# Antibody substitutions against a Sphingomonadaceae globin

A proline in a loop, with a glycine just before it and an arginine just after, marks this site on a globin domain-containing protein from Sphingomonadaceae. The binder is an antibody Fv. All structures and binding outcomes here are computed predictions, and none is an experimental measurement.

Target: MTPHQINLVKTTFVYALPISDAVAADFYDRLFAACPHLRKLFAMDMTAQRQKLMMTLTAIVADLDNLDQLVPMVAELARRHVGYGARDEHYAPVGAALVETLRNALGPRFTSDVEAAWGAAYGLLSSAMIQATRKAA

Starting Fv: VH: EVQLVESGGGLVQPGGSLRLSCAASGFTISSHWIHWVRQAPGKGLEWVASIDAKYGRTYYADSVKGRFTISADTSKNTAYLQMNSLRAEDTAVYYCARLGPDLYFAYWGQGTLVTVSS VL: DIQMTQSPSSLSASVGDRVTITCRASQSIKIALAWYQQKPGKAPKLLIYSATNLQSGVPSRFSGSRSGTDFTLTISSLQPEDFATYYCQQIYSIVFTFGQGTKVEIK

Modelled complex:
């Protein structure tokens, strides 16, 4: 990721924070539409899960320019998701749901440069999570 | 060089209709949001509408919702503002604009005047 | 909607004067603020983005600053070409809003 891309991700994430619960709700709606079988892995009350999602995204975004902090956090996230039943093929639908959620939440602020920056951030995250799960095997 | 050129302004009676065009060059409108911002004579700037031509998403200011329709023709690299049920308060210079790489309006057209008068 | 309140609505100053224009947001917008210059008969021109960053090609006598929800555009030494109206604008919310404008007249 370039420094400009890191800045775009950090800046636009701040724009999503005032509506963070709605952002998280939209994300899970899109994820479960794409992957209905994943719904069974989650509680009926999604309030805590939406909060956990936004806290996790906040931590990841804060450390995008700090790999020493980011890599251990991502590895722990990856281990927890395997325990919940997440598989490698789920990272593409998750990425698509995230991008579409941010497109909806950010509106005109979700430019092609912003989309590319979030795509790069998610590519970094998903690659690191996949590698962490393969090493654990 | 990024350029935006508005056209289609003119005199129209209240309740009438008018369609504005924003011809883009130096970039493709399928890759960027296009915005309309208006300015009544002697007054400030007001955002009116935005379109993402690639995904067909539109946003409108409350003052124009239901009366104005923003659209795009990617084959002509042109955005449009269809203005219906025009009122005297719609009298303004209408600019089309695009965000720059740092997310603020770096690119503007020169504007087209719409006068709504009986 | 986020209201942007500019002050003053107009001012007169001499060439060489330091000019300060203020914009206050009705809520926190972090640094999501721009300043535009508009000369009569022309489109607005971006001067400052993200509250403090000078747009390319803009003279260094222009500067922006922030204190909470109060934002300031400063012209350190007013020049004849700075006769214009200045607008602040927030991009923090999906509904973009501008200040009412400040007209700067050269004495």

Numbering runs sequentially along each chain, and binder residues are marked VH or VL. Each mutant is compared with the template, the best design so far, initially the starting Fv.

## VH Arg57 to Asp

Problem: Is predicted binding diminished when VH Arg57 becomes Asp?

Solution: Yes, greatly. The arginine, in CDR-H2, hydrogen-bonds to the backbone of target Arg103 and Asn104 and rests against Arg103. The mutant has no reliable docked structure. Aspartate is shorter and cannot donate to backbone carbonyls, which may explain the loss.

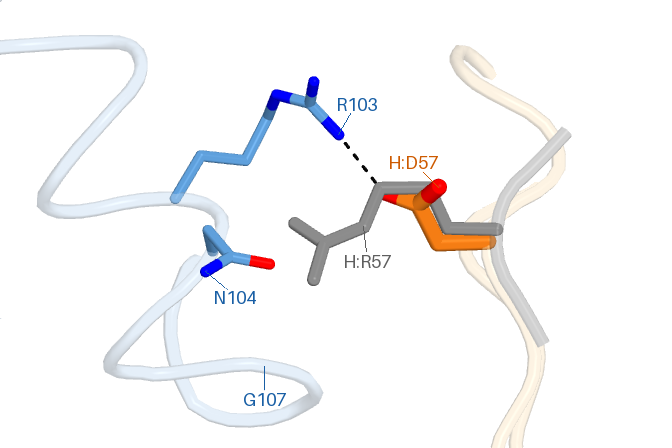
VH Arg57 to Asp near target Arg103, Asn104 and Gly107, with the old side chain gray, the new one orange and target residues blue. Each close-up shows one of several predicted models, with close polar atoms joined by dashes; the description keeps to bonds found in a majority of the models.

## VH Trp33 to Phe

Problem: With Phe replacing VH Trp33, is the modelled complex more or less stable?

Solution: Less stable. This CDR-H1 tryptophan covers target Gly107 and Pro108 and hydrogen-bonds to the Phe110 backbone. The mutant's placement is uncertain, but phenylalanine lacks the indole NH, so that bond is a likely casualty.

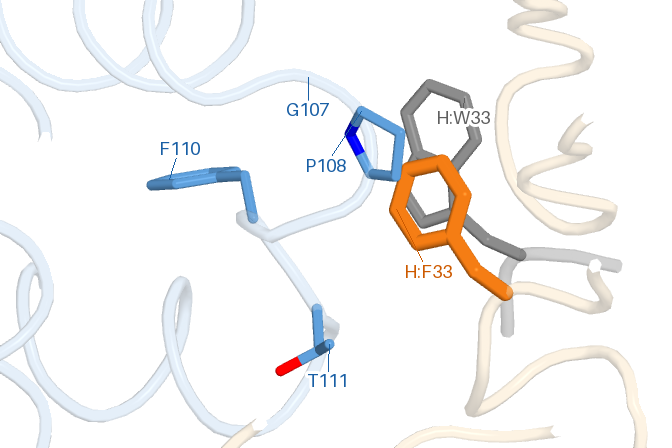
VH Trp33 to Phe near target Gly107, Pro108, Phe110 and Thr111.

## VH His35 to Leu

Problem: True or false: VH His35 to Leu weakens predicted binding.

Solution: True, and by a lot. The histidine, in CDR-H1, touches target Pro108, whereas the mutant cannot be docked with confidence. A flat, polar ring may fit here, or support neighbouring binder residues, better than a branched hydrocarbon.

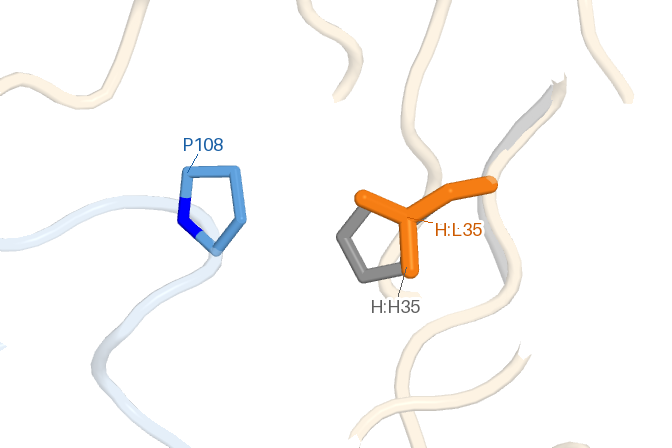
VH His35 to Leu near target Pro108, with the mutant laid onto the earlier design's pose.

## VH Tyr59 to Ser

Problem: If the template acquires VH Tyr59 to Ser, which way does predicted binding move?

Solution: Downward. The CDR-H2 tyrosine lies against target Gly107 and Pro108, and with serine no dependable pose emerges. Serine keeps a hydroxyl but probably leaves the loop without a broad surface to lean on.

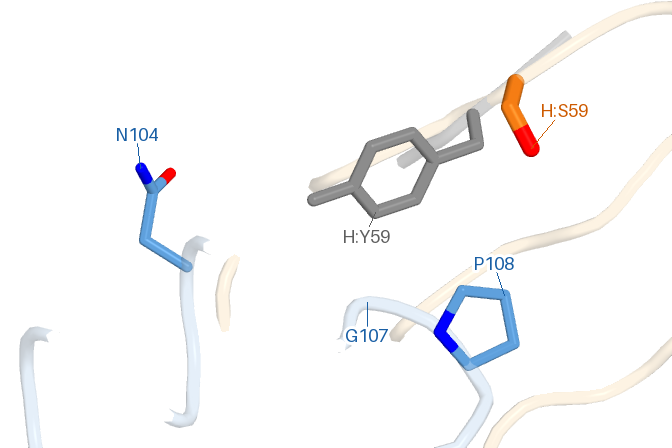
VH Tyr59 to Ser near target Asn104, Gly107 and Pro108.

## VL Ile31 to Thr

Problem: Does VL Ile31 to Thr diminish computed binding?

Solution: No, it enhances it, and this mutant becomes the template. Neither residue at this CDR-L1 position touches the target consistently, so the contacts do not explain the gain.

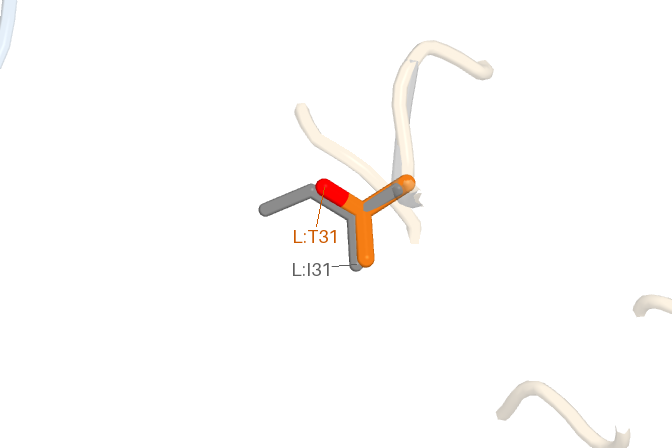
VL Ile31 to Thr, with no target residue close enough to be drawn.

## VL Ile94 to Tyr

Problem: Would VL Ile94 to Tyr make the predicted complex more or less stable?

Solution: About equally stable, so the template keeps isoleucine. Both side chains meet target Pro108 from CDR-L3, suggesting that either an aliphatic or an aromatic surface serves here.

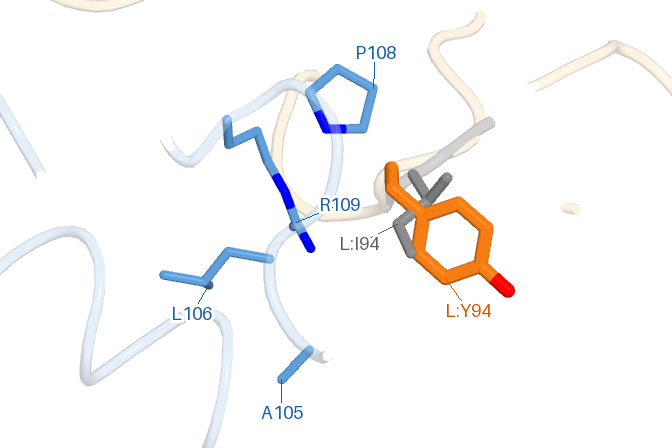
VL Ile94 to Tyr near target Ala105, Leu106, Pro108 and Arg109.

## VL Tyr92 to Phe

Problem: True or false: VL Tyr92 to Phe makes a weaker predicted binder.

Solution: False; it is predicted to be stronger, and Phe92 joins Thr31 in the template's VL. Both rings sit against target Tyr15 and Pro18, and the CDR-L3 backbone here keeps its hydrogen bond to target Arg109. The unchanged contacts leave the gain unexplained, though shedding a hydroxyl may suit these largely nonpolar neighbours.

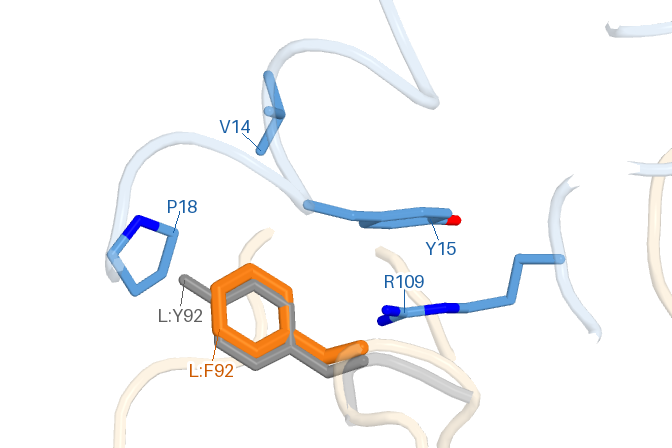
VL Tyr92 to Phe near target Val14, Tyr15, Pro18 and Arg109.

## VL Ala32 to Met

Problem: Supposing VL Ala32 becomes Met, where does modelled binding go?

Solution: Sharply downward. The CDR-L1 alanine already reaches target Tyr15 with just a methyl group, and the mutant finds no convincing pose. There is probably too little room for methionine.

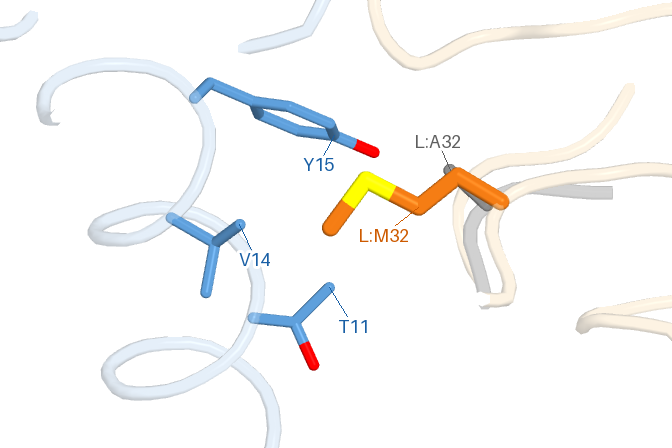
VL Ala32 to Met near target Thr11, Val14 and Tyr15.

## VH Trp33 to Phe in the updated template

Problem: With both VL substitutions present, is predicted binding diminished by VH Trp33 to Phe?

Solution: Yes, diminished. This time the mutant can be placed: phenylalanine still covers target Gly107 and Pro108, but the hydrogen bond to the Phe110 backbone is gone. That supports the inference that the indole NH contributes beyond packing.

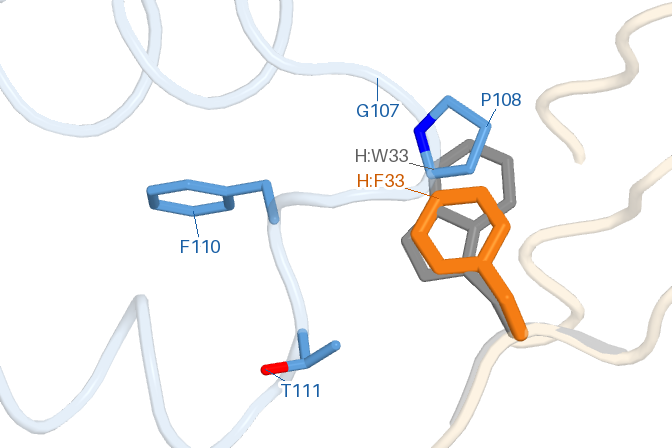
VH Trp33 to Phe in the updated template, near target Gly107, Pro108, Phe110 and Thr111.

## VL Lys30 to Gly

Problem: If VL Lys30 to Gly goes into the binder, is the computed complex more or less stable?

Solution: Much less stable. The CDR-L1 lysine leans on target Val14, presumably through its hydrocarbon stretch, and the mutant's docking is unresolved. Glycine removes that surface and may also loosen the loop.

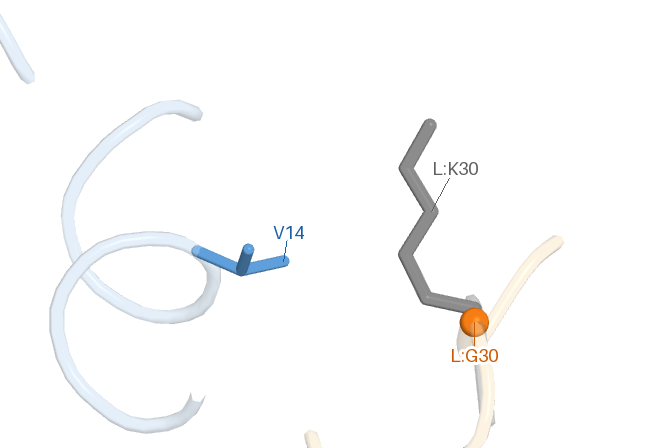
VL Lys30 to Gly near target Val14.

## VH Tyr55 to Ile

Problem: True or false: VH Tyr55 to Ile lowers predicted affinity.

Solution: False; it hardly shifts, and the template keeps tyrosine. In the template, this CDR-H2 residue both contacts and hydrogen-bonds to target Arg103, which isoleucine only grazes. Meanwhile VH Arg57 gains a hydrogen bond to the target Asn104 backbone, possibly offsetting the loss.

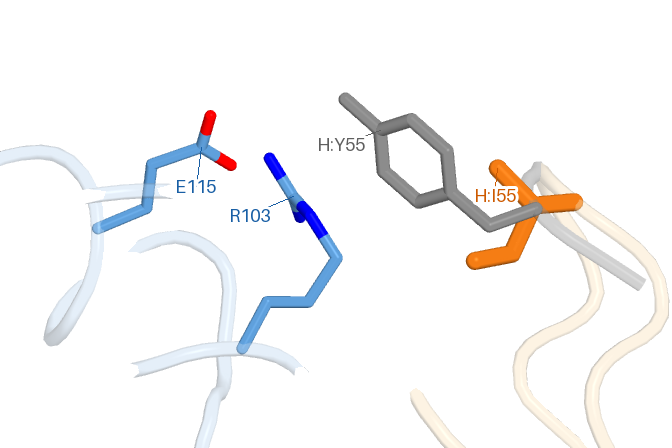
VH Tyr55 to Ile near target Arg103 and Glu115.

## VH Ser31 to Arg

Problem: Should the template acquire VH Ser31 to Arg, which way would predicted binding move?

Solution: Probably nowhere, so serine stays. This CDR-H1 position hydrogen-bonds to target Ser112 through its own backbone, which either residue can supply. Elsewhere, VL Ile91 stops packing against target Arg109, at no evident net cost.

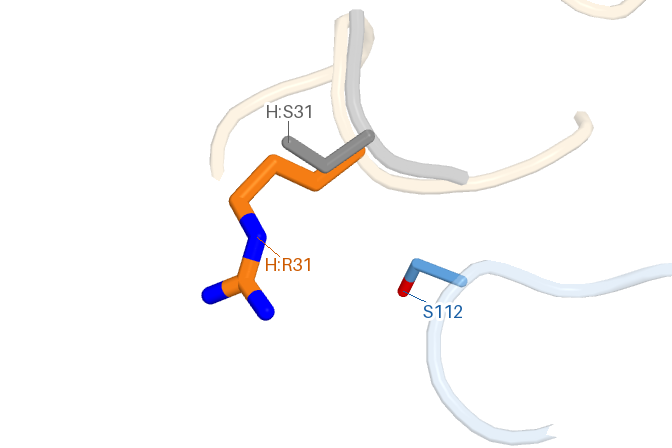
VH Ser31 to Arg near target Ser112.

## VH Trp33 to Arg

Problem: Is modelled binding diminished in the VH Trp33 to Arg mutant?

Solution: Yes, severely. Tryptophan's contacts with target Gly107, Pro108 and Phe110 give way to an uncertain pose. Arginine can donate hydrogen bonds, but it is flexible, charged and lacks an aromatic ring. Together with the phenylalanine mutants, this suggests the position needs both ring and donor.

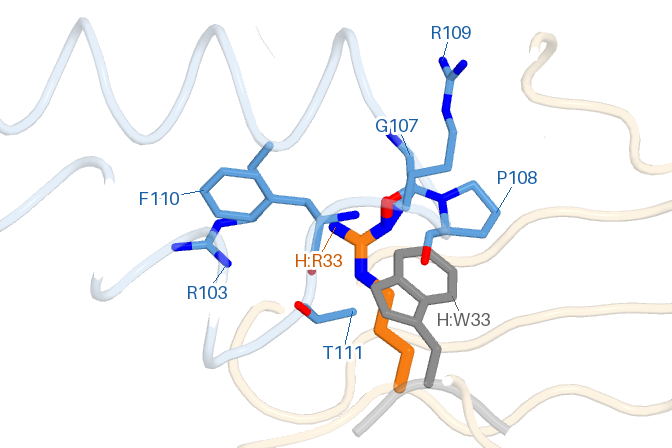
VH Trp33 to Arg near target Arg103, Gly107, Pro108, Arg109, Phe110 and Thr111.

## VH Leu99 to Phe

Problem: With VH Leu99 changed to Phe, is the predicted complex more or less stable?

Solution: More stable, and the substitution is kept. Leucine in CDR-H3 touches target Thr111, while phenylalanine reaches both Thr111 and Arg109. An aromatic face can pair well with arginine, which may outweigh VH Leu103 losing its contacts with target Leu8, Thr111 and Val114.

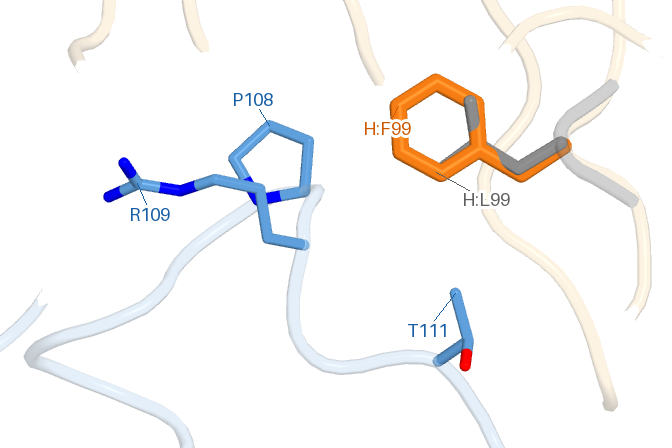
VH Leu99 to Phe near target Pro108, Arg109 and Thr111.

## What this target wants

The best design carries VL Ile31 to Thr, VL Tyr92 to Phe and VH Leu99 to Phe. It is predicted to bind far better than the starting Fv, with a confidently modelled interface.

Final Fv: VH: EVQLVESGGGLVQPGGSLRLSCAASGFTISSHWIHWVRQAPGKGLEWVASIDAKYGRTYYADSVKGRFTISADTSKNTAYLQMNSLRAEDTAVYYCARFGPDLYFAYWGQGTLVTVSS VL: DIQMTQSPSSLSASVGDRVTITCRASQSIKTALAWYQQKPGKAPKLLIYSATNLQSGVPSRFSGSRSGTDFTLTISSLQPEDFATYYCQQIFSIVFTFGQGTKVEIK

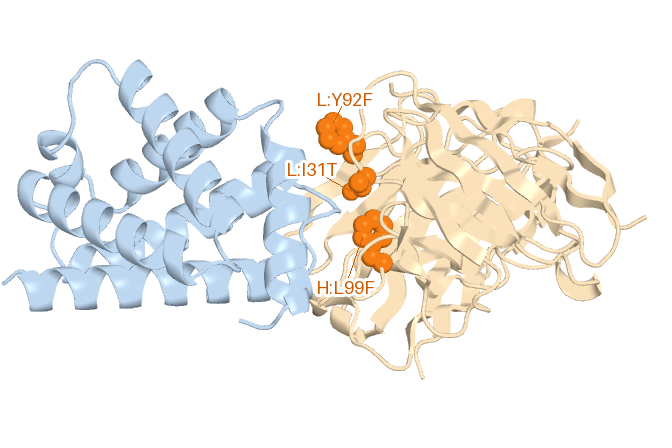
The final complex, with the target pale blue, the binder pale orange and side chains that differ from the start as orange spheres.

The predictions favor rings around the target loop from Gly107 to Thr111: tryptophan with its hydrogen-bond donor at VH 33, tyrosine at VH 59 and phenylalanine at VH 99. They also favor histidine over leucine at VH 35, and arginine over aspartate at VH 57. In the final model, however, that histidine makes no steady target contact, and that arginine rests on target Arg103 without its backbone bonds, near the like charge of target Arg30.

Around target Val14, Tyr15 and Pro18, they favor lysine at VL 30, a small residue at VL 32 and phenylalanine at VL 92, with threonine at nearby VL 31. VH 31, VH 55 and VL 94 each tolerate the one alternative tried. The changes to avoid, by these predictions, are removing rings from around Pro108, shortening VH Arg57 to an acid, stripping the side chain from VL Lys30 and crowding target Tyr15.